# Mutating a nanobody against a bacterial NAD(P)H-binding protein

The target is a bacterial NAD(P)H-binding protein of the PF13460 domain family.

Target sequence: MEHLANILANKNTRLLVVGGAGSLYTDESLTTQLFTTPDFPTDYYPIASNAAKGLDVLRKRNDVKWTYVSPAAEFEYDWERKGEYQLAGEVFTVNAEGKSELSYADYAIAMVDEAEKGNHINQRISVLWK

Starting nanobody, numbered sequentially along the chain: QVKLQQSGGGLVQPGGSLRLSCAASESISNLILMGWYRQAPGNQRELVATIFFGTPPKYADSVKGRFTISRDNAKNTVYLQMNNLEPGDTAVYYCNLHNFFQGRPREEYWGQGTQVTVSS

Co-folded model of the target and the binder:
């Protein structure tokens, strides 16, 4: 991550990063990330931990136009496109049914929408099905 | 693979308490989500309480302060403690568990349902 940020420093190019959900915060205090909690799934930890390091690098950079896009907690390749997603921020968010789910197809739509029309410069955003 | 066995329901007077149990046939140490839902006759299934990872529990407004979701990993069991029950809490209650396994689709399990009836 740091090498790519150095290459893009002081350029008008946007960097959109496929992020992880594990670095989302448990509440509005923004002090505890999901992957650091005692009950975080062991099999998920290596992926979440590595994705969180990438975000830490980007947060130190204000000379790069970055957007870090975290998927839902349950992020599945084989799920069909629904065509309806919502954006959230730094805090882990669930829908009205208490779910955090997203297909890869709808994540790709959200990424294209951010690339074409979005302006979340130097921000981490999150995506889940409505 | 995982089978969920629910217990702890029944008939109770208003103001009473019940503890619902949801015992899993296998380890629940890799839970992404544990939750309780309920369905009254003529209504759609609605959220009661959920927990993701180590986040604070989310409760439906109608049960907040009265119900508590918890788990006991040693017993592979998820609980719903229901206090100060009201007639509006009458429903079939379902537990819902999601496991994460790297390299395969997430697994979702539903319990068979437990009737709770609050009547004077």
């Amino acid at each position: 991550m740091e090498h790519l940020a150095n290459i893009l420093a002081n350029k008008n190019t946007r960097l959109l990063v496929v992020g992880g959900a594990g670095s989302l915060y448990t509440d509005e205090s923004l002090t505890t990330q999901l992957f650091t909690t005692p009950d975080f799934p062991t099999d998920y930890y290596p992926i979440a931990s590595n994705a969180a390091k990438g975000l830490d690098v980007l947060r130190k950079r204000n000379d790069v136009k970055w957007t870090y896009v975290s998927p839902a907690a349950e992020f599945e390749y084989d799920w069909e496109r629904k065509g309806e997603y919502q954006l959230a921020g730094e805090v882990f968010t669930v829908n009205a049914e208490g779910k955090s789910e997203l297909s890869y197809a709808d994540y790709a739509i959200a990424m294209v929408d951010e690339a074409e029309k979005g302006n979340h410069i130097n921000q981490r955003i999150s995506v889940l099905w409505k | 693979q995982v089978k969920l066995q629910q217990s702890g329901g029944g008939l109770v007077q208003p103001g009473g308490s019940l503890r619902l149990s949801c015992a899993a046939s296998e380890s629940i140490s890799n839970l992404i989500l544990m939750g309780w839902y309920r369905q009254a006759p003529g209504n759609q299934r609605e959220l009661v309480a959920t927990i993701f990872f180590g986040t604070p529990p989310k409760y439906a407004d109608s049960v907040k302060g009265r119900f508590t979701i918890s788990r006991d990993n040693a017993k592979n069991t998820v609980y719903l403690q229901m206090n100060n029950l009201e007639p509006g809490d009458t429903a079939v209650y379902y537990c819902n568990l999601h496991n994460f396994f790297q390299g395969r689709p997430r697994e979702e399990y539903w319990g068979q349902g437990t009737q709770v009836t609050v009547s004077s």

All structures and binding changes here are computational predictions, not measurements.

## 1. Positions 100 and 101

The modeled complex suggests that mutating phenylalanine 100 to arginine and phenylalanine 101 to glycine, both in CDR3, tightens binding. Phe100 lies against the target's Asp43 and Tyr44. Arg100 keeps Tyr44 and adds a salt bridge to Glu76, a natural pairing of opposite charges. Phe101 has no steady contact, and Gly101 only grazes Asp43 and Tyr44. The binder's Asn30 also gains a hold on the target's Pro41 and Asp43. This variant becomes the parent sequence.

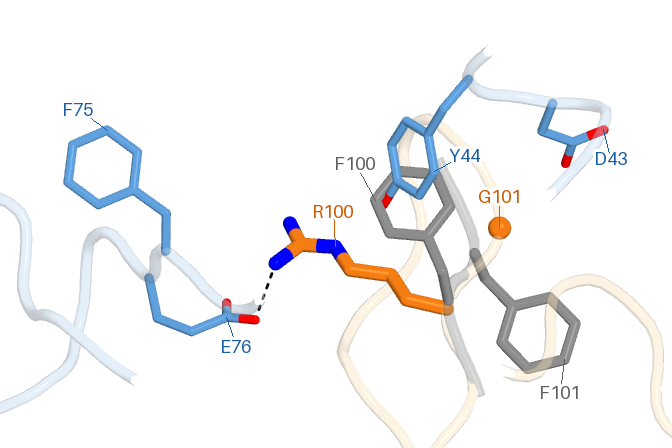
Phenylalanine 100 to arginine and phenylalanine 101 to glycine near the target's Asp43, Tyr44 and Glu76, with old side chains gray, new ones orange and target residues blue. Throughout, dashed lines are the polar contacts of just the one model drawn; the text follows the consensus of the predictions, so the two can differ.

## 2. Positions 33, 52, 53 and 100

Mutate leucine 33 to phenylalanine, phenylalanine 52 to leucine, phenylalanine 53 to tryptophan and arginine 100 to tyrosine, and you get a large predicted decline in binding. In CDR1, Phe33 still meets the target's Lys99. In CDR2, the smaller Leu52 loses the target's Val94, while Trp53 spreads onto Ala21, Gly22, Tyr44 and Ala73. The binder's Tyr100 cannot keep the Glu76 salt bridge. No single mutation can be blamed, and the parent stays.

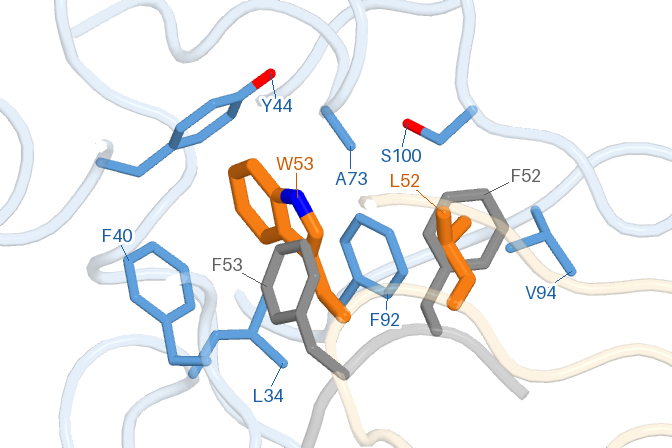
Phenylalanine 53 to tryptophan and phenylalanine 52 to leucine, with the target's Leu34, Phe40, Phe92 and Val94.

## 3. Positions 33 and 52

Leucine 33 to arginine with phenylalanine 52 to tyrosine is a probable impairment. Tyr52 keeps the ring's contacts and hydrogen bonds to the target's Glu74 and Ser100 backbone. Arg33 forms a salt bridge to Glu74 but sits near the target's positive Lys99, which loses hydrogen bonds from the binder's Tyr37 and Asn96. These costs may outweigh the gains in this combination. The parent is kept.

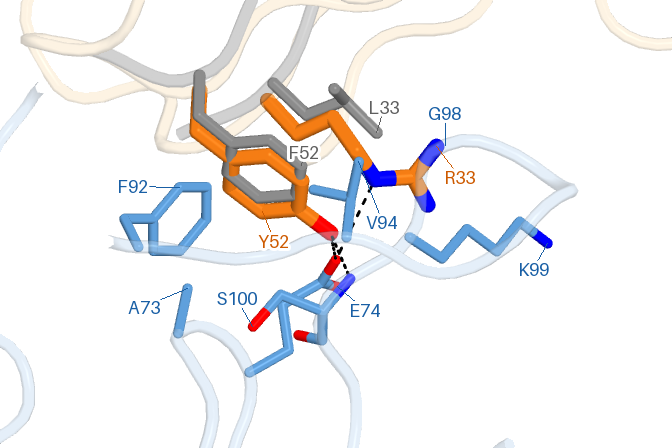
Phenylalanine 52 to tyrosine and leucine 33 to arginine, with the target's Glu74, Lys99 and Ser100.

## 4. Positions 98 and 100

The variant with histidine 98 to valine and arginine 100 to glycine is a weaker predicted binder than the parent. His98, in CDR3, hydrogen bonds to the target's Glu74 and Lys99, whereas nonpolar Val98 merely rests against Glu74. Gly100 trades the Glu76 salt bridge for a backbone hydrogen bond to the target's Tyr44. The binder's Asn30 also loses contacts. Neither mutation is kept.

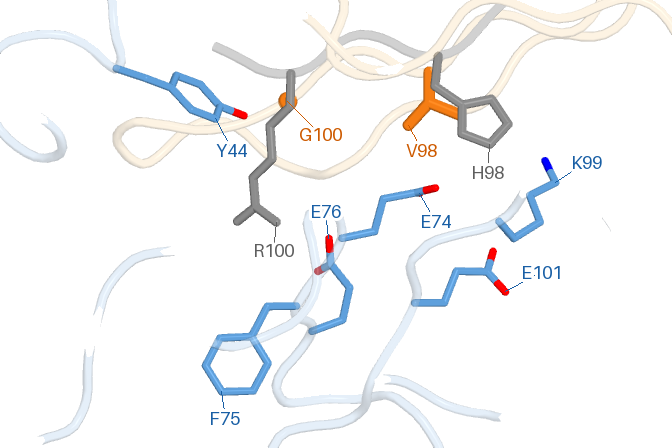
Histidine 98 to valine and arginine 100 to glycine, with the target's Tyr44, Glu74, Glu76 and Lys99.

## 5. Positions 53 and 100

With phenylalanine 53 to tyrosine and arginine 100 to glycine, predicted recognition of the target is essentially intact. Tyr53 covers the same target residues as Phe53: Leu34, Asp39, Phe40 and Pro41. The Glu76 salt bridge disappears, so it seems dispensable here, perhaps because the binder's Glu108 gains one to the target's Lys99. The parent stays.

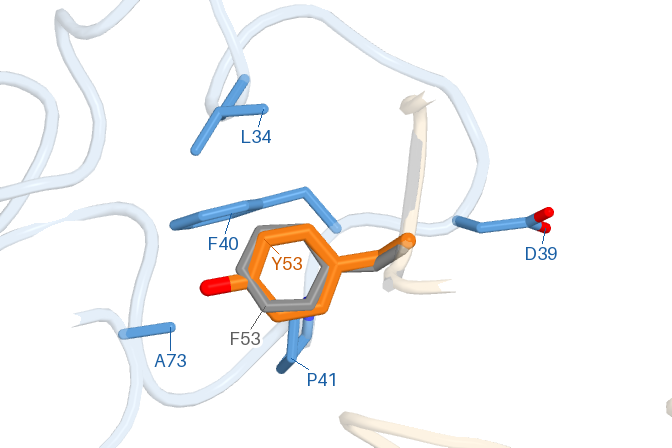
Phenylalanine 53 to tyrosine beside the target's Leu34, Asp39, Phe40 and Pro41.

## 6. Positions 52 and 56

With phenylalanine 52 to tyrosine and proline 56 to tyrosine, the modeled grip is tighter than before. Tyr52 retains the target's Ala73, Phe92 and Val94, and again hydrogen bonds to Glu74 and the Ser100 backbone. Pro56, also in CDR2, touches only the target's Thr26, while Tyr56 extends to hydrogen bond with Asp27. Tyrosine plausibly suits both sites because each offers a surface for the ring and a polar partner. Both mutations enter the parent sequence.

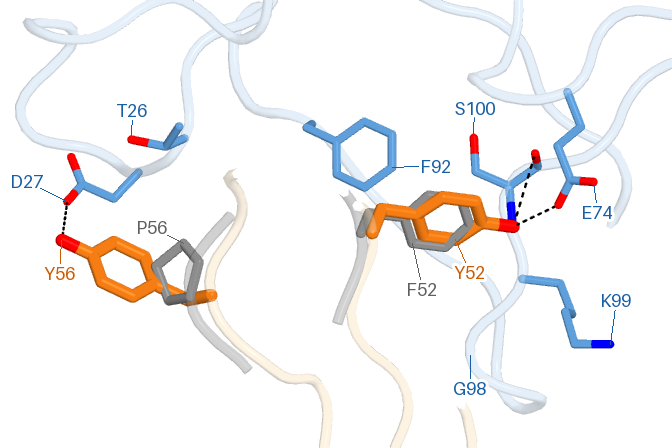
Phenylalanine 52 to tyrosine and proline 56 to tyrosine, with the target's Thr26, Asp27, Glu74 and Ser100.

## 7. Positions 53 and 98

Modeling suggests that phenylalanine 53 to asparagine with histidine 98 to glutamine greatly loosens binding. No reliable bound arrangement emerges, so the new contacts are unknown. Small, polar asparagine is probably a poor substitute for a ring against the target's Leu34, Phe40 and Pro41, though Gln98 may also disturb the contact with Glu74. The parent stands.

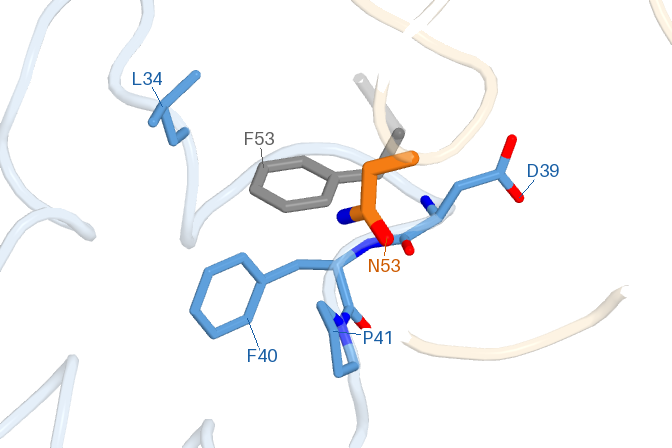
Phenylalanine 53 to asparagine, with the target's Leu34, Phe40 and Pro41.

## 8. Positions 33 and 52

Introduce leucine 33 to threonine and tyrosine 52 to aspartate, and predicted binding falls steeply. The complex cannot be modeled with confidence. Leu33 and Tyr52 both lie against the target's Lys99 in the parent, and both replacements are shorter. Aspartate would also bring negative charge near the target's Glu74 and nonpolar Phe92 and Val94. Both mutations are discarded.

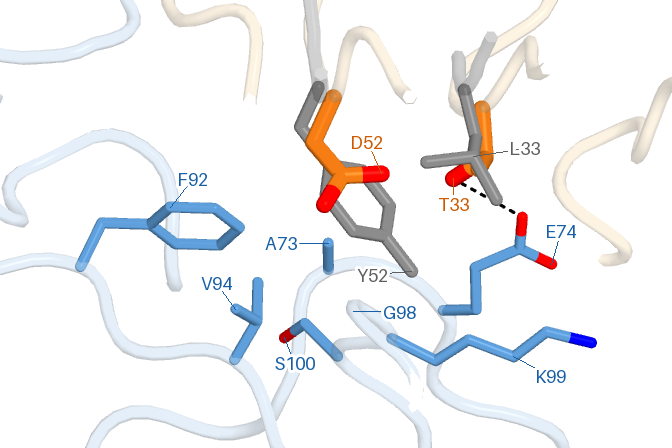
Tyrosine 52 to aspartate and leucine 33 to threonine, with the target's Glu74, Phe92, Val94 and Lys99.

## 9. Positions 52 and 106

Tyrosine 52 to proline with arginine 106 to lysine is a probable severe impairment. The binder's placement is too uncertain to show contacts. Proline lacks Tyr52's reach and hydroxyl, and may distort CDR2. Lysine keeps the charge that CDR3's Arg106 offers the target's Glu74 and Glu101, making position 52 the likelier cause. The parent is unchanged.

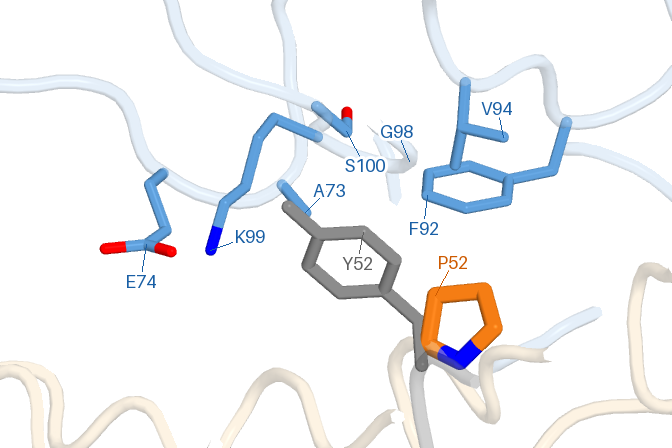
Tyrosine 52 to proline, with the target's Ala73, Glu74, Phe92 and Val94.

## 10. Positions 52 and 98

The variant with tyrosine 52 to aspartate and histidine 98 to arginine is predicted to bind far more weakly. Again, no dependable complex results. Arg98 could pair with the target's Glu74 but might repel its Lys99. Aspartate 52 now accompanies large losses with different partners, suggesting that it is a poor match for this site. The parent stays.

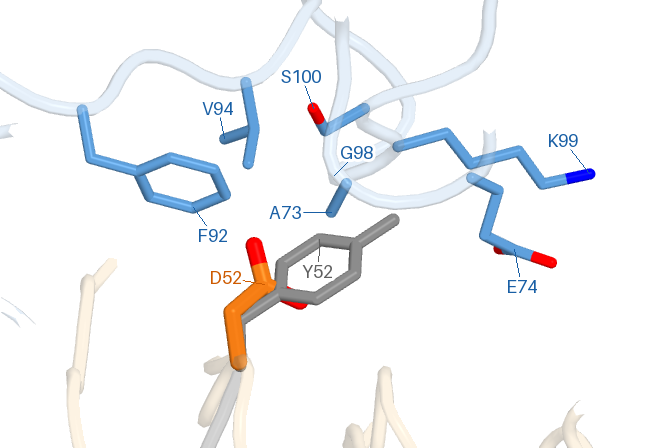
Tyrosine 52 to aspartate, with the target's Glu74, Phe92, Lys99 and Ser100.

## 11. Positions 33, 58, 98 and 103

With leucine 33 to arginine, lysine 58 to tyrosine, histidine 98 to valine and glycine 103 to tyrosine, predicted recognition is better. In CDR2, Lys58 touches only the target's Val94, while Tyr58 adds Ala96 and Gly98 and hydrogen bonds to the Ala96 backbone. Arg33 remains near the target's Lys99 but now bridges Glu101 as well as Glu74. Val98 gives up the hydrogen bond to Glu74, and the binder's position 103 has no steady contact before or after.

Arg33 and Val98 each appeared in a weaker variant earlier, so their effects may depend on context, or Tyr58 may offset them. All four mutations join the parent sequence.

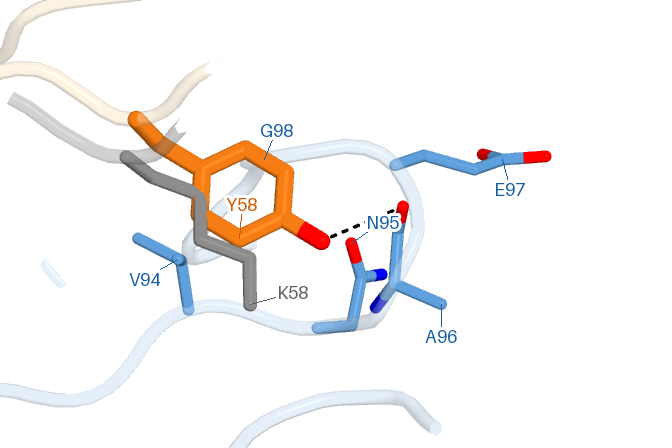
Lysine 58 to tyrosine beside the target's Val94, Ala96 and Gly98.

## 12. Positions 31 and 55

With leucine 31 to valine and threonine 55 to valine, the modeled grip is about as tight as before. Either side chain at CDR1 position 31 only brushes the target's Asp39 and Pro41. In CDR2, Thr55 meets the target's Phe92 and Val55 meets Thr37 instead, while the binder's Tyr56 trades Asp27 for Phe92. These exchanges appear to balance, and the parent is retained.

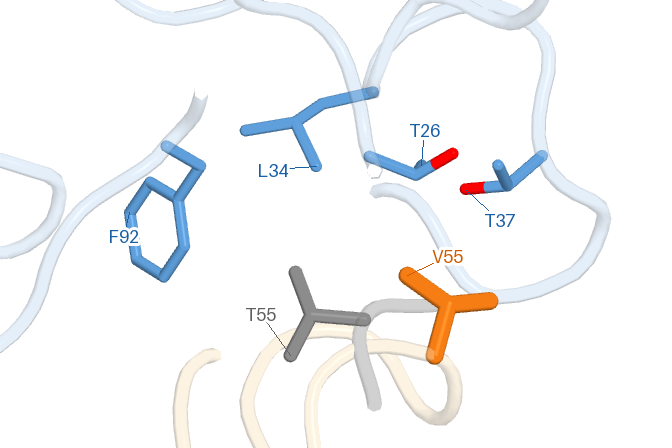
Threonine 55 to valine, with the target's Thr37 and Phe92.

## 13. Positions 31 and 102

The modeled complex suggests that leucine 31 to valine with glutamine 102 to valine leaves binding about the same. Position 31 remains peripheral. In CDR3, Val102 keeps Gln102's contacts with the target's Asp43, Tyr44 and Ile47, though its backbone no longer hydrogen bonds to Asp43. The glutamine side chain seems replaceable here. The parent stays.

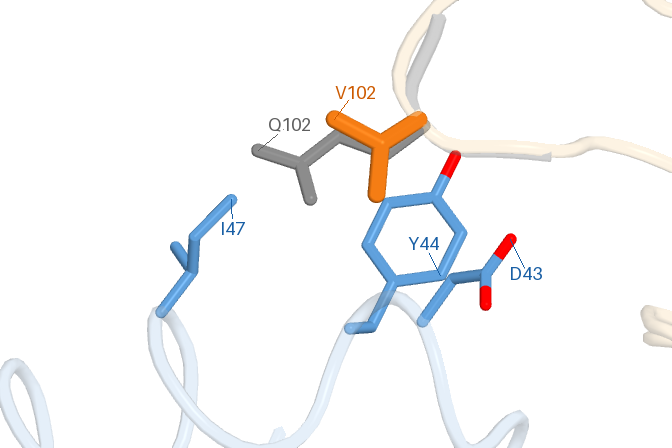
Glutamine 102 to valine against the target's Asp43, Tyr44 and Ile47.

## 14. Positions 100 and 102

Introduce arginine 100 to valine and glutamine 102 to tyrosine, and predicted binding declines. Val100 touches the target's Tyr44 but loses both the backbone hydrogen bond to it and the Glu76 salt bridge. Tyr102 keeps the target's Asp43 and Ile47 but leaves Tyr44, and the binder's Tyr58 loses Ala96. Since variant 5 tolerates losing the salt bridge, these other changes probably contribute. Neither mutation is kept.

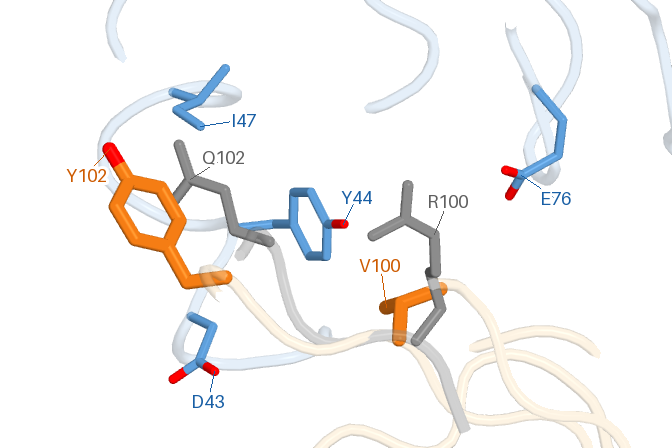
Glutamine 102 to tyrosine and arginine 100 to valine, with the target's Asp43, Tyr44, Ile47 and Glu76.

## 15. Positions 56, 58, 101 and 106

Tyrosine 56 to phenylalanine, tyrosine 58 to leucine, glycine 101 to lysine and arginine 106 to tyrosine together are a probable major impairment. Phe56, lacking a hydroxyl, loses the target's Asp27, and Leu58 retains only Val94. Lys101 loses Gly101's backbone hydrogen bond to the target's Tyr44. Tyr106 still lies against the target's Glu76 and Trp79, but its salt bridge to Glu74 becomes a hydrogen bond. Every mutation sacrifices a polar interaction, so the cost may be shared. The parent stands.

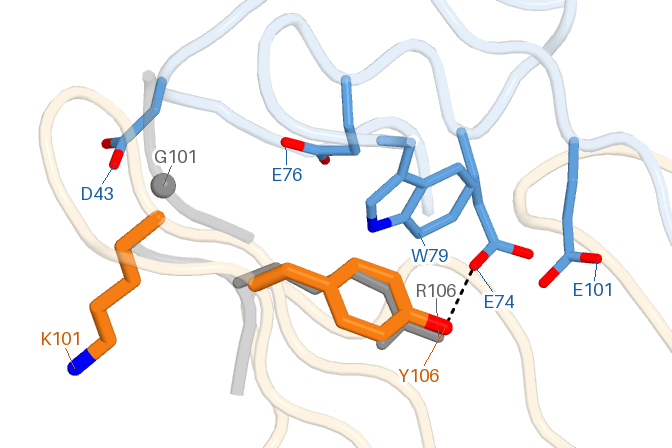
Arginine 106 to tyrosine and glycine 101 to lysine, with the target's Asp43, Glu74, Glu76 and Trp79.

## 16. Positions 52 and 58

The variant with tyrosine 52 to leucine and tyrosine 58 to leucine is a much weaker predicted binder. Leu52 loses the target's Val94 and the hydrogen bonds to Glu74 and Ser100. Leu58 loses the target's Ala96 and Gly98. Hydrophobicity alone seems insufficient for this pair of sites, where tyrosine supplies both reach and a hydroxyl. The parent is kept.

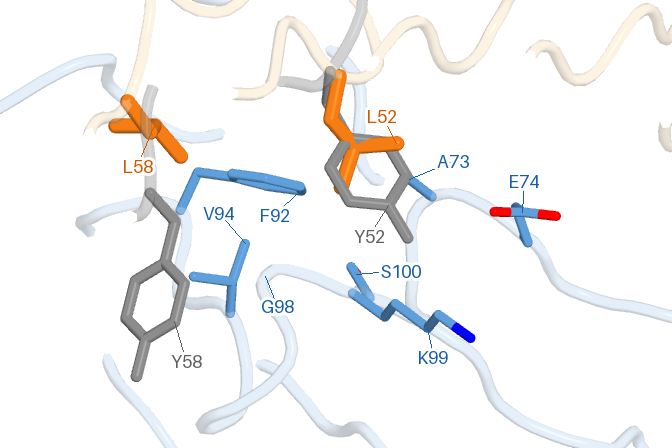
Tyrosine 52 to leucine and tyrosine 58 to leucine, with the target's Glu74, Val94, Gly98 and Ser100.

## 17. Positions 101 and 106

With glycine 101 to phenylalanine and arginine 106 to lysine, predicted recognition is poorer. Lys106 preserves arginine's contacts with the target's Glu74, Glu76 and Trp79. Phe101 makes no lasting contact, and the binder's backbone hydrogen bonds from 101 to Tyr44 and from 102 to Asp43 disappear. Glycine's flexibility may let CDR3 settle against this target helix, although the mutations are not separated. The parent stays.

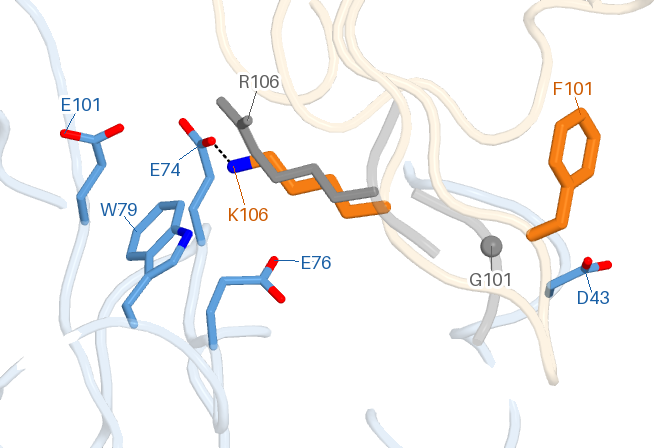
Arginine 106 to lysine and glycine 101 to phenylalanine, with the target's Asp43, Glu74, Glu76 and Trp79.

## What this target wants

The best design is variant 11, which also carries the mutations of variants 1 and 6. It is predicted to bind far better than the starting nanobody, with a confidently modeled interface.

Final sequence: QVKLQQSGGGLVQPGGSLRLSCAASESISNLIRMGWYRQAPGNQRELVATIYFGTYPYYADSVKGRFTISRDNAKNTVYLQMNNLEPGDTAVYYCNLVNRGQYRPREEYWGQGTQVTVSS

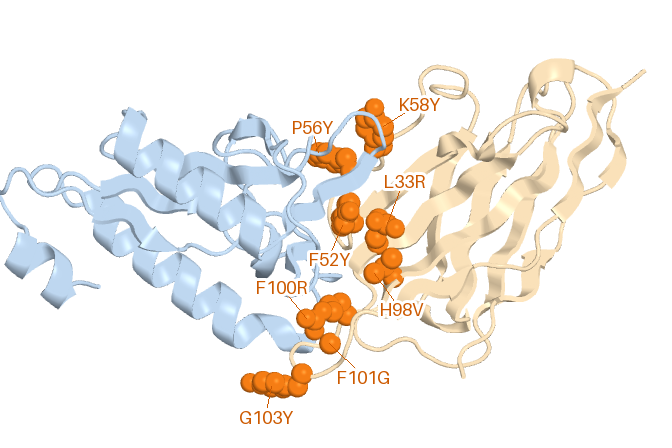
The final complex, with the target pale blue, the binder pale orange and side chains that differ from the start as orange spheres.

The predictions favor an aromatic CDR2. The binder's Tyr52 covers the target's Ala73, Phe92 and Val94 while hydrogen bonding to Glu74 and Ser100. Its Tyr56 and Tyr58 reach the target's Asp27 and Ala96 backbone. Binder position 53 suits phenylalanine, or apparently tyrosine, against the target's Leu34, Phe40 and Pro41.

They also favor positive charge facing the target's Glu74, Glu76 and Glu101, supplied by the binder's Arg33, Arg100 and Arg106. Arg33 depends on its accompanying mutations, however, and Arg100 is not indispensable. Glycine at binder position 101 seems to help CDR3 meet the target's Asp43 and Tyr44, while positions 31, 55 and 102 tolerate valine.

The changes to avoid are leucine, aspartate or proline at binder position 52, asparagine or tryptophan at 53, leucine at 58, and a large side chain replacing Gly101. Each appears only in variants with weaker predicted binding, though always alongside other mutations.